Substitutions in a minibinder against a Streptomyces phytanoyl-CoA dioxygenase family protein

Target sequence: MSALEDEVAQQLRVFGFARVPQAAAAVIDDLGRAFDRVMDLPAGDAPAERVTKFDALTEMPELGLIAESEWVRAVCGALFERKFQVIASDANLLVGDSYWHSDGFYDTPFLRFVLYLEATTHDTGALRFLPGSHRADNGWLGDPTRHVIRHREDLGLEGGGVPGVVVESQPGDVIVFDTNVLHSAWHGSMRRQLAFNCVGEPVTETEQRDTRRYFLNRYVSGSVPIG

Starting binder sequence: GDEEFEKQVRKVLAFVNEKRKELGYPLLTDEKVEAKVKQFMEIKDFGIVDDELLEEIKNHVELISKGVSLSELGLDDDDFDIDF

In silico complex, binder last:
């Protein structure tokens, strides 16, 4: 494992997220063309709501060059310390804000890898994270006055004013995070995102249930009539 | 074993294509079918994909083809928020 991969794994353990500069630089232009082909949006009008296509790895083999890369395998191996699989992938045309949330299963963390096809800044919907909030004993979730998830305002602050870390990115950067980490996006311009999720081999009943239900959700969502 | 499970996966995918055809959607090409079979065979080793899950997939796909939403199926709960 290279020094960079070790640093990424350490940042994931401590903060719950990391940005890997230009890890997808060689394929980012090809991914942009593949995204536009797969999303096939009507000319002229921006959609009013986000558009998601599931199973992006099947539609865009180019994304496999990242998802199956040595560095992704090394990071996942370090974090999971057991067998792991890419369990889901999606292409998103994002519109607007995403309130502070986690992706769900505190007892069964996944890793999510995202790429943006435009530059993202604090003014255009760059991801924001609350460092350490992926841990079960973190102060963010243990605050009895908090309802961070799904509220526009939190602790008397607009969500974009909550003191998180803004992770700006350029096309070709990859951002990876523990899906339990609290994250958001504010002031979002329309932006194109590709993503895939990795999960470690589920061994407890809770892990098996969570992984199975997640797989069902993603497969059904990618099948019919949603096509 | 694995050969029987793969046969069941292919039956589920054929059912998916039947519903796509009924609704006027493009069919999964042979290439996409093979990619999905590979996905099922890989995740089978995790022990979370079995005949019961395959039956749940068929039932949900059928209900969706009749206009039932993901919300009505309980597949859009807060724990599955689509990420940025």
């Amino acid at each position: 494992m290279s020094a960079l991969e070790d640093e990424v794994a350490q940042q994931l353990r401590v903060f719950g997220f990391a940005r890997v500069p230009q890890a997808a630089a060689a394929v980012i232009d090809d991914l942009g063309r593949a995204f536009d082909r797969v999303m096939d949006l009507p000319a002229g009008d921006a959609p009013a709501e986000r558009v998601t296509k599931f199973d992006a790895l099947t539609e865009m083999p180019e994304l496999g060059l990242i998802a199956e890369s040595e560095w992704v395998r090394a990071v996942c191996g370090a974090l999971f310390e057991r067998k792991f699989q890419v369990i889901a992938s999606d292409a998103n045309l994002l519109v607007g804000d995403s309130y502070w949330h986690s992706d769900g299963f505190y007892d069964t963390p996944f890793l999510r890898f995202v790429l943006y096809l435009e530059a993202t800044t604090h003014d255009t919907g760059a991801l924001r994270f609350l460092p350490g909030s992926h841990r079960a004993d973190n102060g963010w979730l243990g605050d009895p006055t908090r309802h961070v998830i799904r509220h526009r305002e939190d602790l008397g602050l607009e969500g974009g004013g909550v003191p998180g870390v803004v992770v700006e990115s350029q096309p070709g950067d990859v951002i990876v995070f523990d899906t339990n980490v609290l994250h958001s996006a504010w002031h979002g311009s329309m932006r194109r995102q590709l993503a895939f999720n990795c999960v470690g081999e589920p061994v407890t009943e809770t892990e098996q249930r969570d992984t199975r239900r997640y797989f069902l959700n993603r497969y059904v969502s990618g099948s019919v009539p949603i096509g | 074993g694995d050969e029987e499970f793969e046969k069941q996966v292919r039956k589920v995918l054929a059912f998916v294509n039947e519903k796509r055809k009924e609704l006027g959607y493009p069919l999964l090409t042979d290439e996409k079918v093979e990619a999905k079979v590979k996905q099922f065979m890989e995740i089978k080793d995790f022990g979370i994909v079995d005949d019961e899950l395959l039956e749940e997939i068929k039932n949900h796909v059928e209900l969706i083809s009749k206009g039932v939403s993901l919300s009505e199926l309980g597949l859009d709960d807060d724990d599955f928020d689509i990420d940025f």

The site centers on a target helix bearing R212, F215, L216 and Y219, flanked by a strand containing Q85 and several loops. The 84-residue binder meets it mainly through its second and third helices and a C-terminal tail. All structures are predicted, and every effect comes from comparing computed interfaces rather than from measurement. Substitutions always refer to the binder, and each variant is built from the parent, the best design up to that point.

Introducing R20Y and Y25L disfavors predicted binding. In the first helix, binder Y20 keeps the backbone hydrogen bond to target S223 and adds one to V224. In the following loop, binder L25 still touches target P225 but lacks tyrosine's hydrogen bond to its backbone, a loss that may outweigh the gain.

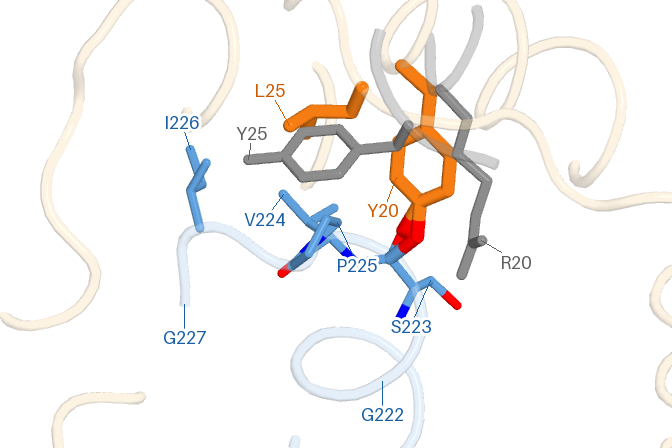
R20Y and Y25L beside target S223, V224 and P225, with old side chains gray, new ones orange and target residues blue. In every panel, a dashed line is a polar contact in that particular model; some don't hold up in repeat predictions, and the text doesn't count them.

Carrying K32Q, the binder improves on its parent in predicted binding. This second-helix residue trades a salt bridge with target E59 for a hydrogen bond to the backbone of target T58, suggesting that a neutral polar group suffices here. This variant becomes the parent.

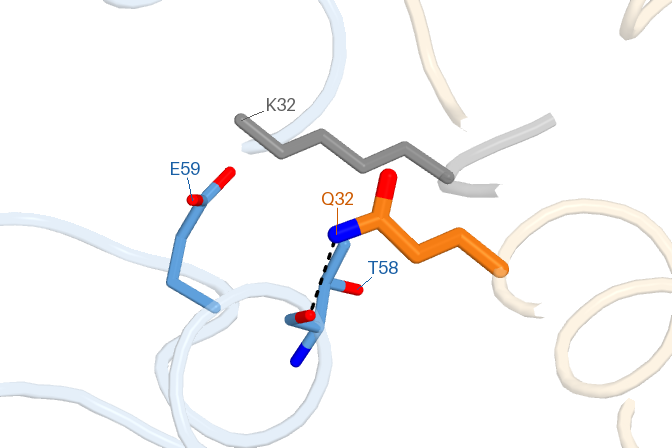
K32Q beside target T58 and E59.

If given L70F, L75P, D83V and F84Y in its tail, the binder is expected to bind worse. Binder L75 lies against target L216 and V220 and forms a backbone hydrogen bond to N217. Proline, which has no amide hydrogen, loses these contacts and is a plausible cause, though not tested alone.

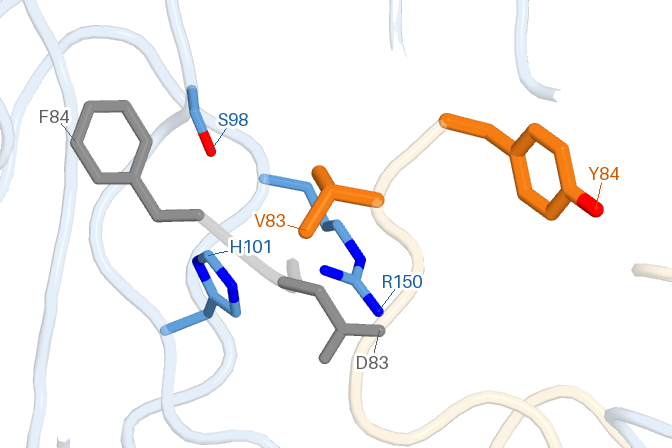
F84Y and D83V near target S98, H101 and R150, with the old binder laid onto the new pose.

Modelled binding by the Q39F, F40V, I43N and I48E variant falls far behind the parent's. No reliable placement emerges, so its contacts are unknown. In the parent, F40 and I43 cover target F215 while I48 rests on target T211 and R212; smaller or polar replacements probably dismantle this hydrophobic face.

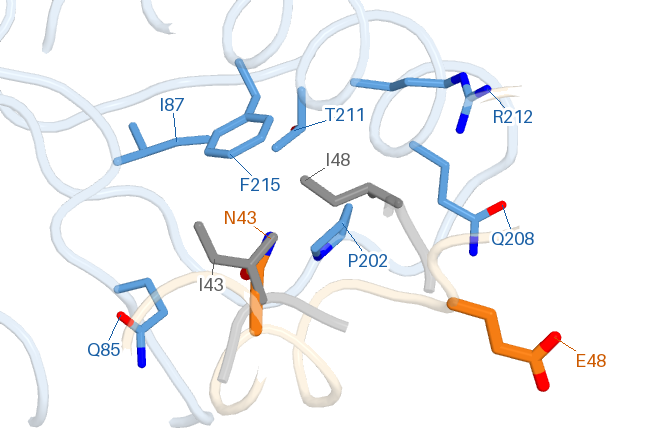
I48E and I43N near target Q85, T211, R212 and F215, with the variant laid onto the parent's pose.

Predicted binding under V16I, F40W, F46Y and F84V is strongly impaired. Binder W40 retains target F215 and Y219, binder Y46 gains hydrogen bonds to target F84 and Q85 but leaves G200 and P202, and binder V84 reaches target L127. With several contacts gained, the size of the drop is not readily explained.

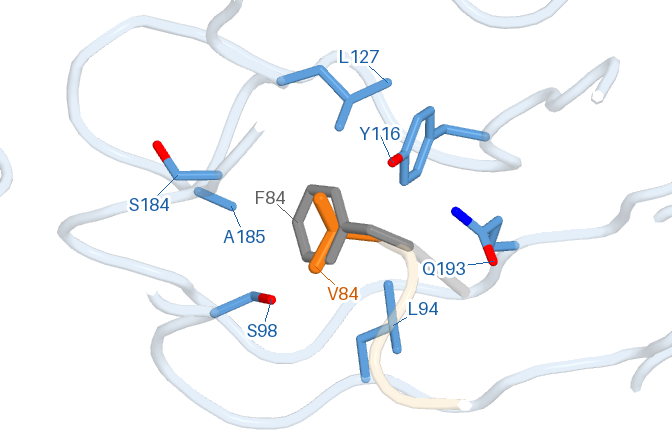
F84V near target L94, L127 and Q193.

Together, F46G and I82V disfavor computed binding. At the end of the second helix, binder F46 spans target K83 to Q85 and G200 to P202. Glycine gives up nearly all this packing and may also loosen the helix, while the tail loses a backbone hydrogen bond to target H101.

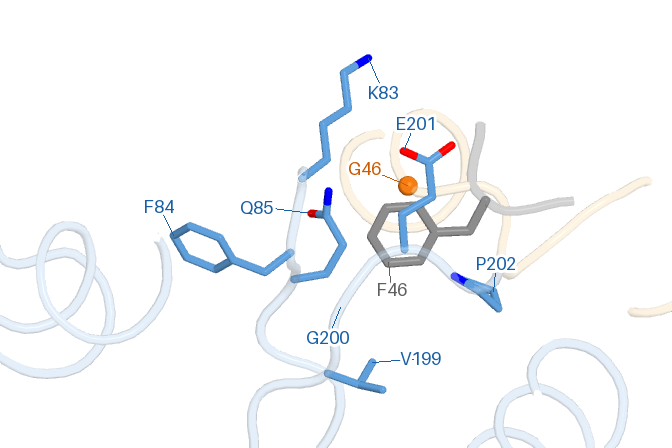
F46G beside target K83 to Q85 and V199 to P202.

With L27E and V61I, the binder is essentially unchanged in predicted binding. Loop position 27 makes no lasting target contact either way, and the closer contact of third-helix I61 with target S223 brings no evident benefit. Neither substitution is kept.

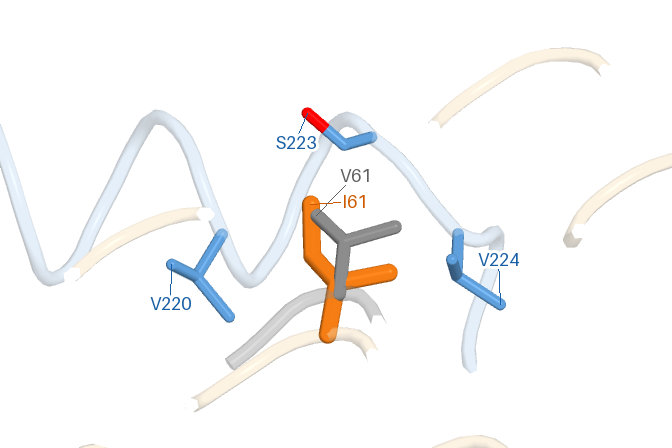
V61I near target V220, S223 and V224.

Given Y25F and L75V, the binder is predicted to bind worse. Binder F25 stays against target V224 and P225 but lacks the hydroxyl for bonding to the P225 backbone. The shorter binder V75 touches target N217 but loses the hydrogen bond there and the contacts with L216 and V220. Either loss could be responsible.

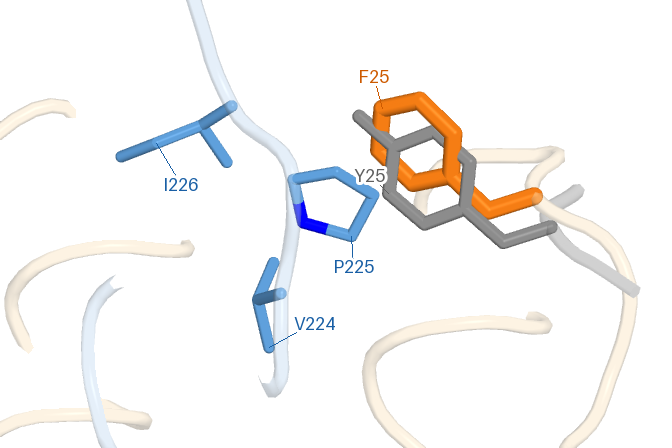
Y25F beside target V224, P225 and I226.

Computed binding by the I43L, D45E, D79S and I82F variant surpasses the parent's. Binder L43 preserves contact with target Q85 and F215, E45 makes no stable contact, and S79 gives up a salt bridge to target R213. Binder F82 exchanges a backbone hydrogen bond to target H101 for packing against target F54 and R218, which may contribute, although no substitution is isolated. All four pass into the new parent.

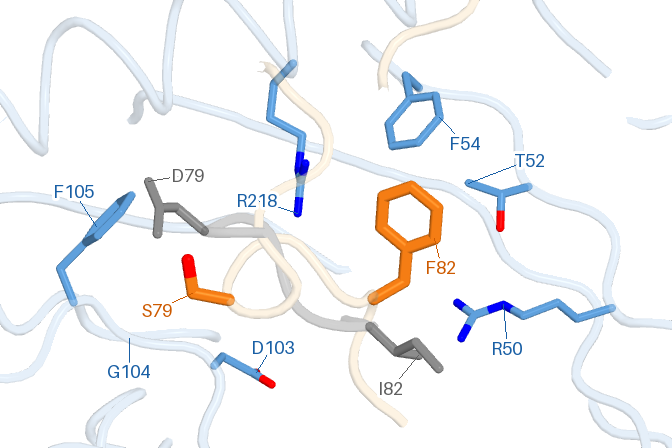
I82F and D79S near target F54, D103, F105 and R218.

Predicted binding under E42Q and S79D is preserved. Second-helix Q42 settles against target Q85, while the restored aspartate only grazes the target and does not recover its salt bridge. Position 79 appears tolerant, and the parent stands.

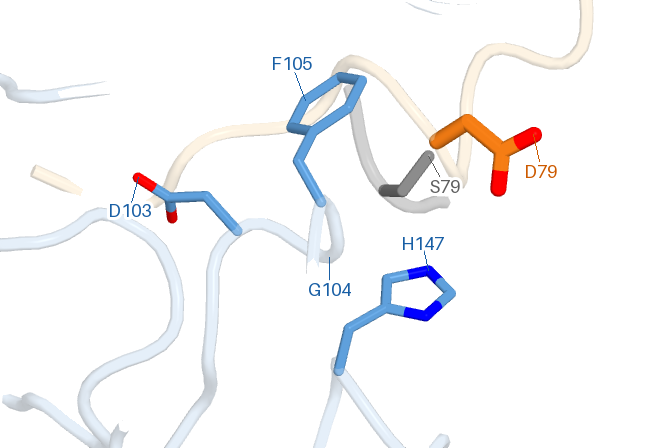
S79D near target D103, F105 and H147.

The combination of E42L, V49F, L75W and F84L disfavors modelled binding. Binder F49 still meets target F215, and binder L84 adds contacts around target H101. Binder W75 spreads over target R213, L216 and N217 but loses its backbone hydrogen bond, a possible cost shared with proline and valine here.

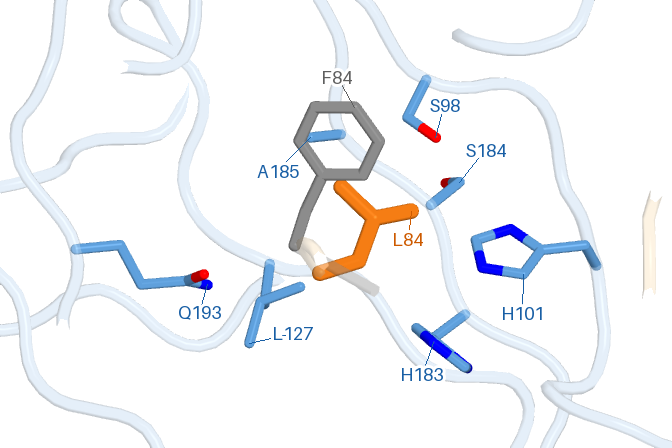
F84L near target S98, H101, H183 and Q193.

Carrying L43A, L53A, F80L and D83E, the binder is greatly impaired in predicted binding. Third-helix L53 nestles among target R212, F215 and L216, which alanine scarcely reaches. Binder A43 also loses target Q85, and binder L80 loses target R213, N217 and R218. The combined loss of buried surface is the likely cause.

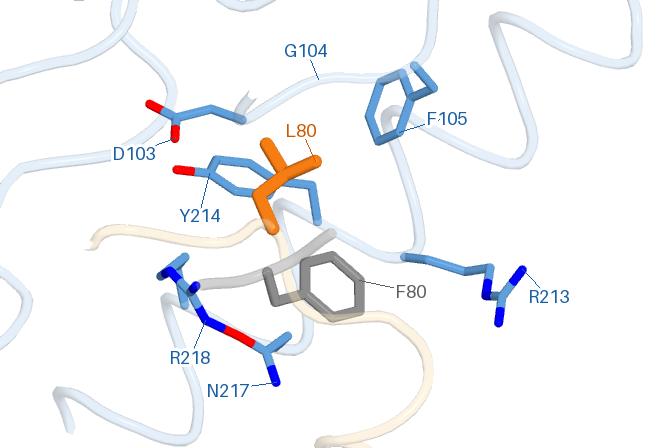
F80L near target F105, R213, Y214, N217 and R218.

If given R20M, L23K, F46Y and D81E, the binder is expected to bind less well. Binder M20 loses arginine's hydrogen bond to the target S223 backbone. Binder Y46 again bonds to target Q85 but covers less of the surrounding patch, suggesting that its hydroxyl is a poor trade for broad packing.

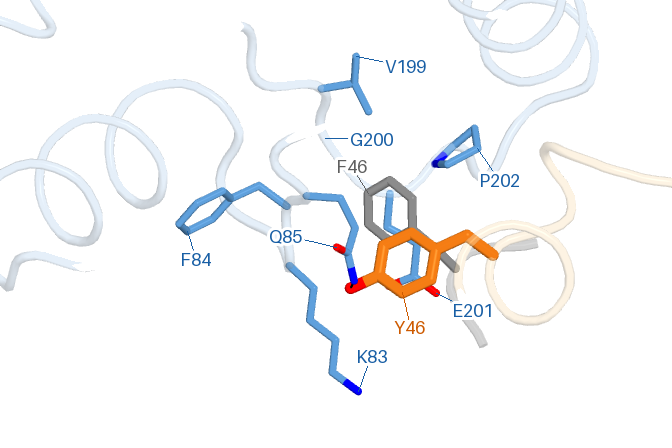
F46Y beside target K83 to Q85 and V199 to P202.

Predicted binding by the I48Q, E52Q, L53E and D83N variant trails the parent's by a wide margin. Binder E53 forms a salt bridge with target R212, but binder D50 loses its own, and position 53 no longer covers target F215 and L216. A carboxylate probably suits this nonpolar surface poorly, though the other substitutions may share the cost.

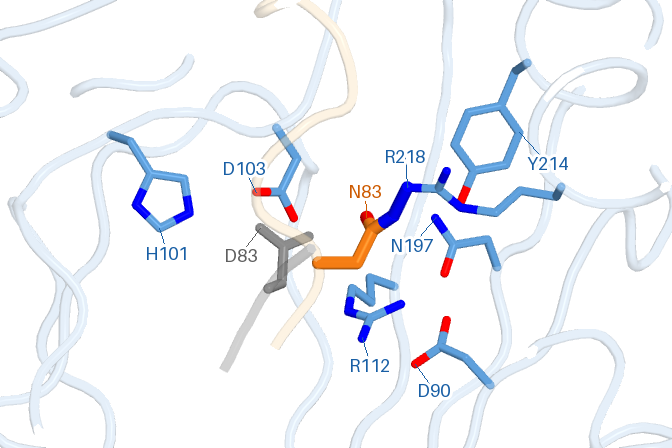
D83N near target H101, D103 and R112.

Computed binding under F46L is preserved. Leucine keeps target K83, Q85 and E201 despite its smaller footprint, and binder E42 gains a hydrogen bond to target Q85. An aromatic ring thus seems dispensable here, but the parent retains F46.

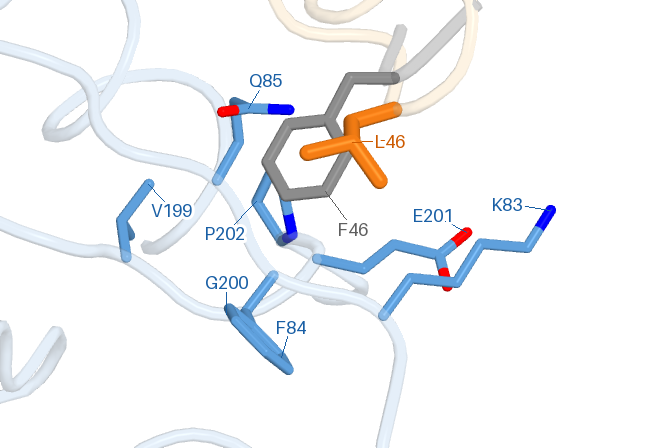
F46L beside target K83, Q85 and E201.

Introducing Q32T and I57F favors predicted binding. Third-helix I57 touches only target Y219, whereas phenylalanine also reaches F215 and V220, plausibly filling the hydrophobic center more completely. Binder T32 hydrogen bonds to target E59, and binder Q39 gains a bond to target D55. The two effects cannot be separated, and both substitutions are kept.

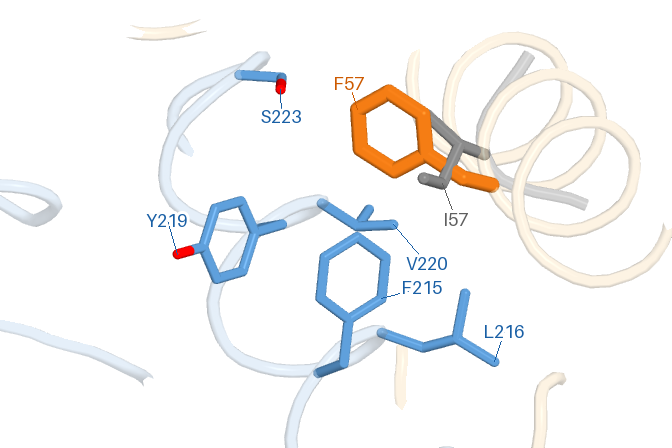
I57F against target F215, Y219 and V220.

This last variant is the best overall and is predicted to bind far better than the starting design, with a confidently modelled interface. It carries K32T, I43L, D45E, I57F, D79S and I82F.

Final binder sequence: GDEEFEKQVRKVLAFVNEKRKELGYPLLTDETVEAKVKQFMELKEFGIVDDELLEEFKNHVELISKGVSLSELGLDDDSFDFDF

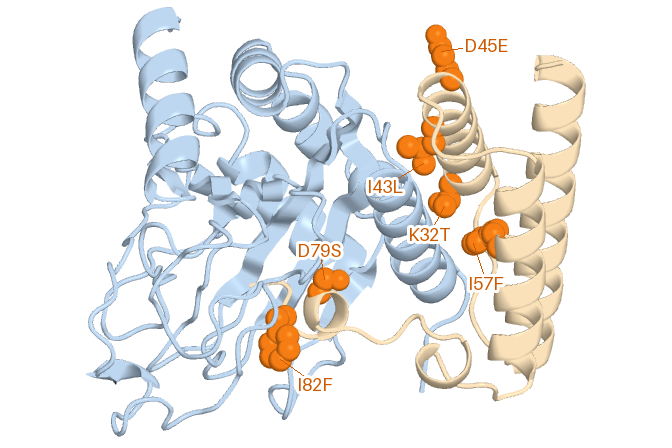
The final complex, with the target pale blue, the binder pale orange and side chains that differ from the start as orange spheres.

The predictions favor a substantial hydrophobic face over target F215, L216, Y219 and V220, supplied by binder F40, V49, L53, F57 and leucine or isoleucine at 43. Beside it, they favor nonpolar I48 and phenylalanine or leucine at 46, near target Q85 and E201. At the rim, the preferred binder has a neutral hydrogen-bonding residue at 32, R20 and Y25 bonded to the target backbone, L75 bonded to target N217, and acidic D50 and D77 paired with target R212 and R213. Aromatic F80 rests on target Y214.

The predictions disfavor variants that shrink the hydrophobic face, make it polar, or give up the hydrogen bonds at binder positions 20, 25 and 75, although these lessons rest on combined substitutions. Extra contacts alone, particularly at the end of the tail, do not ensure better predicted binding.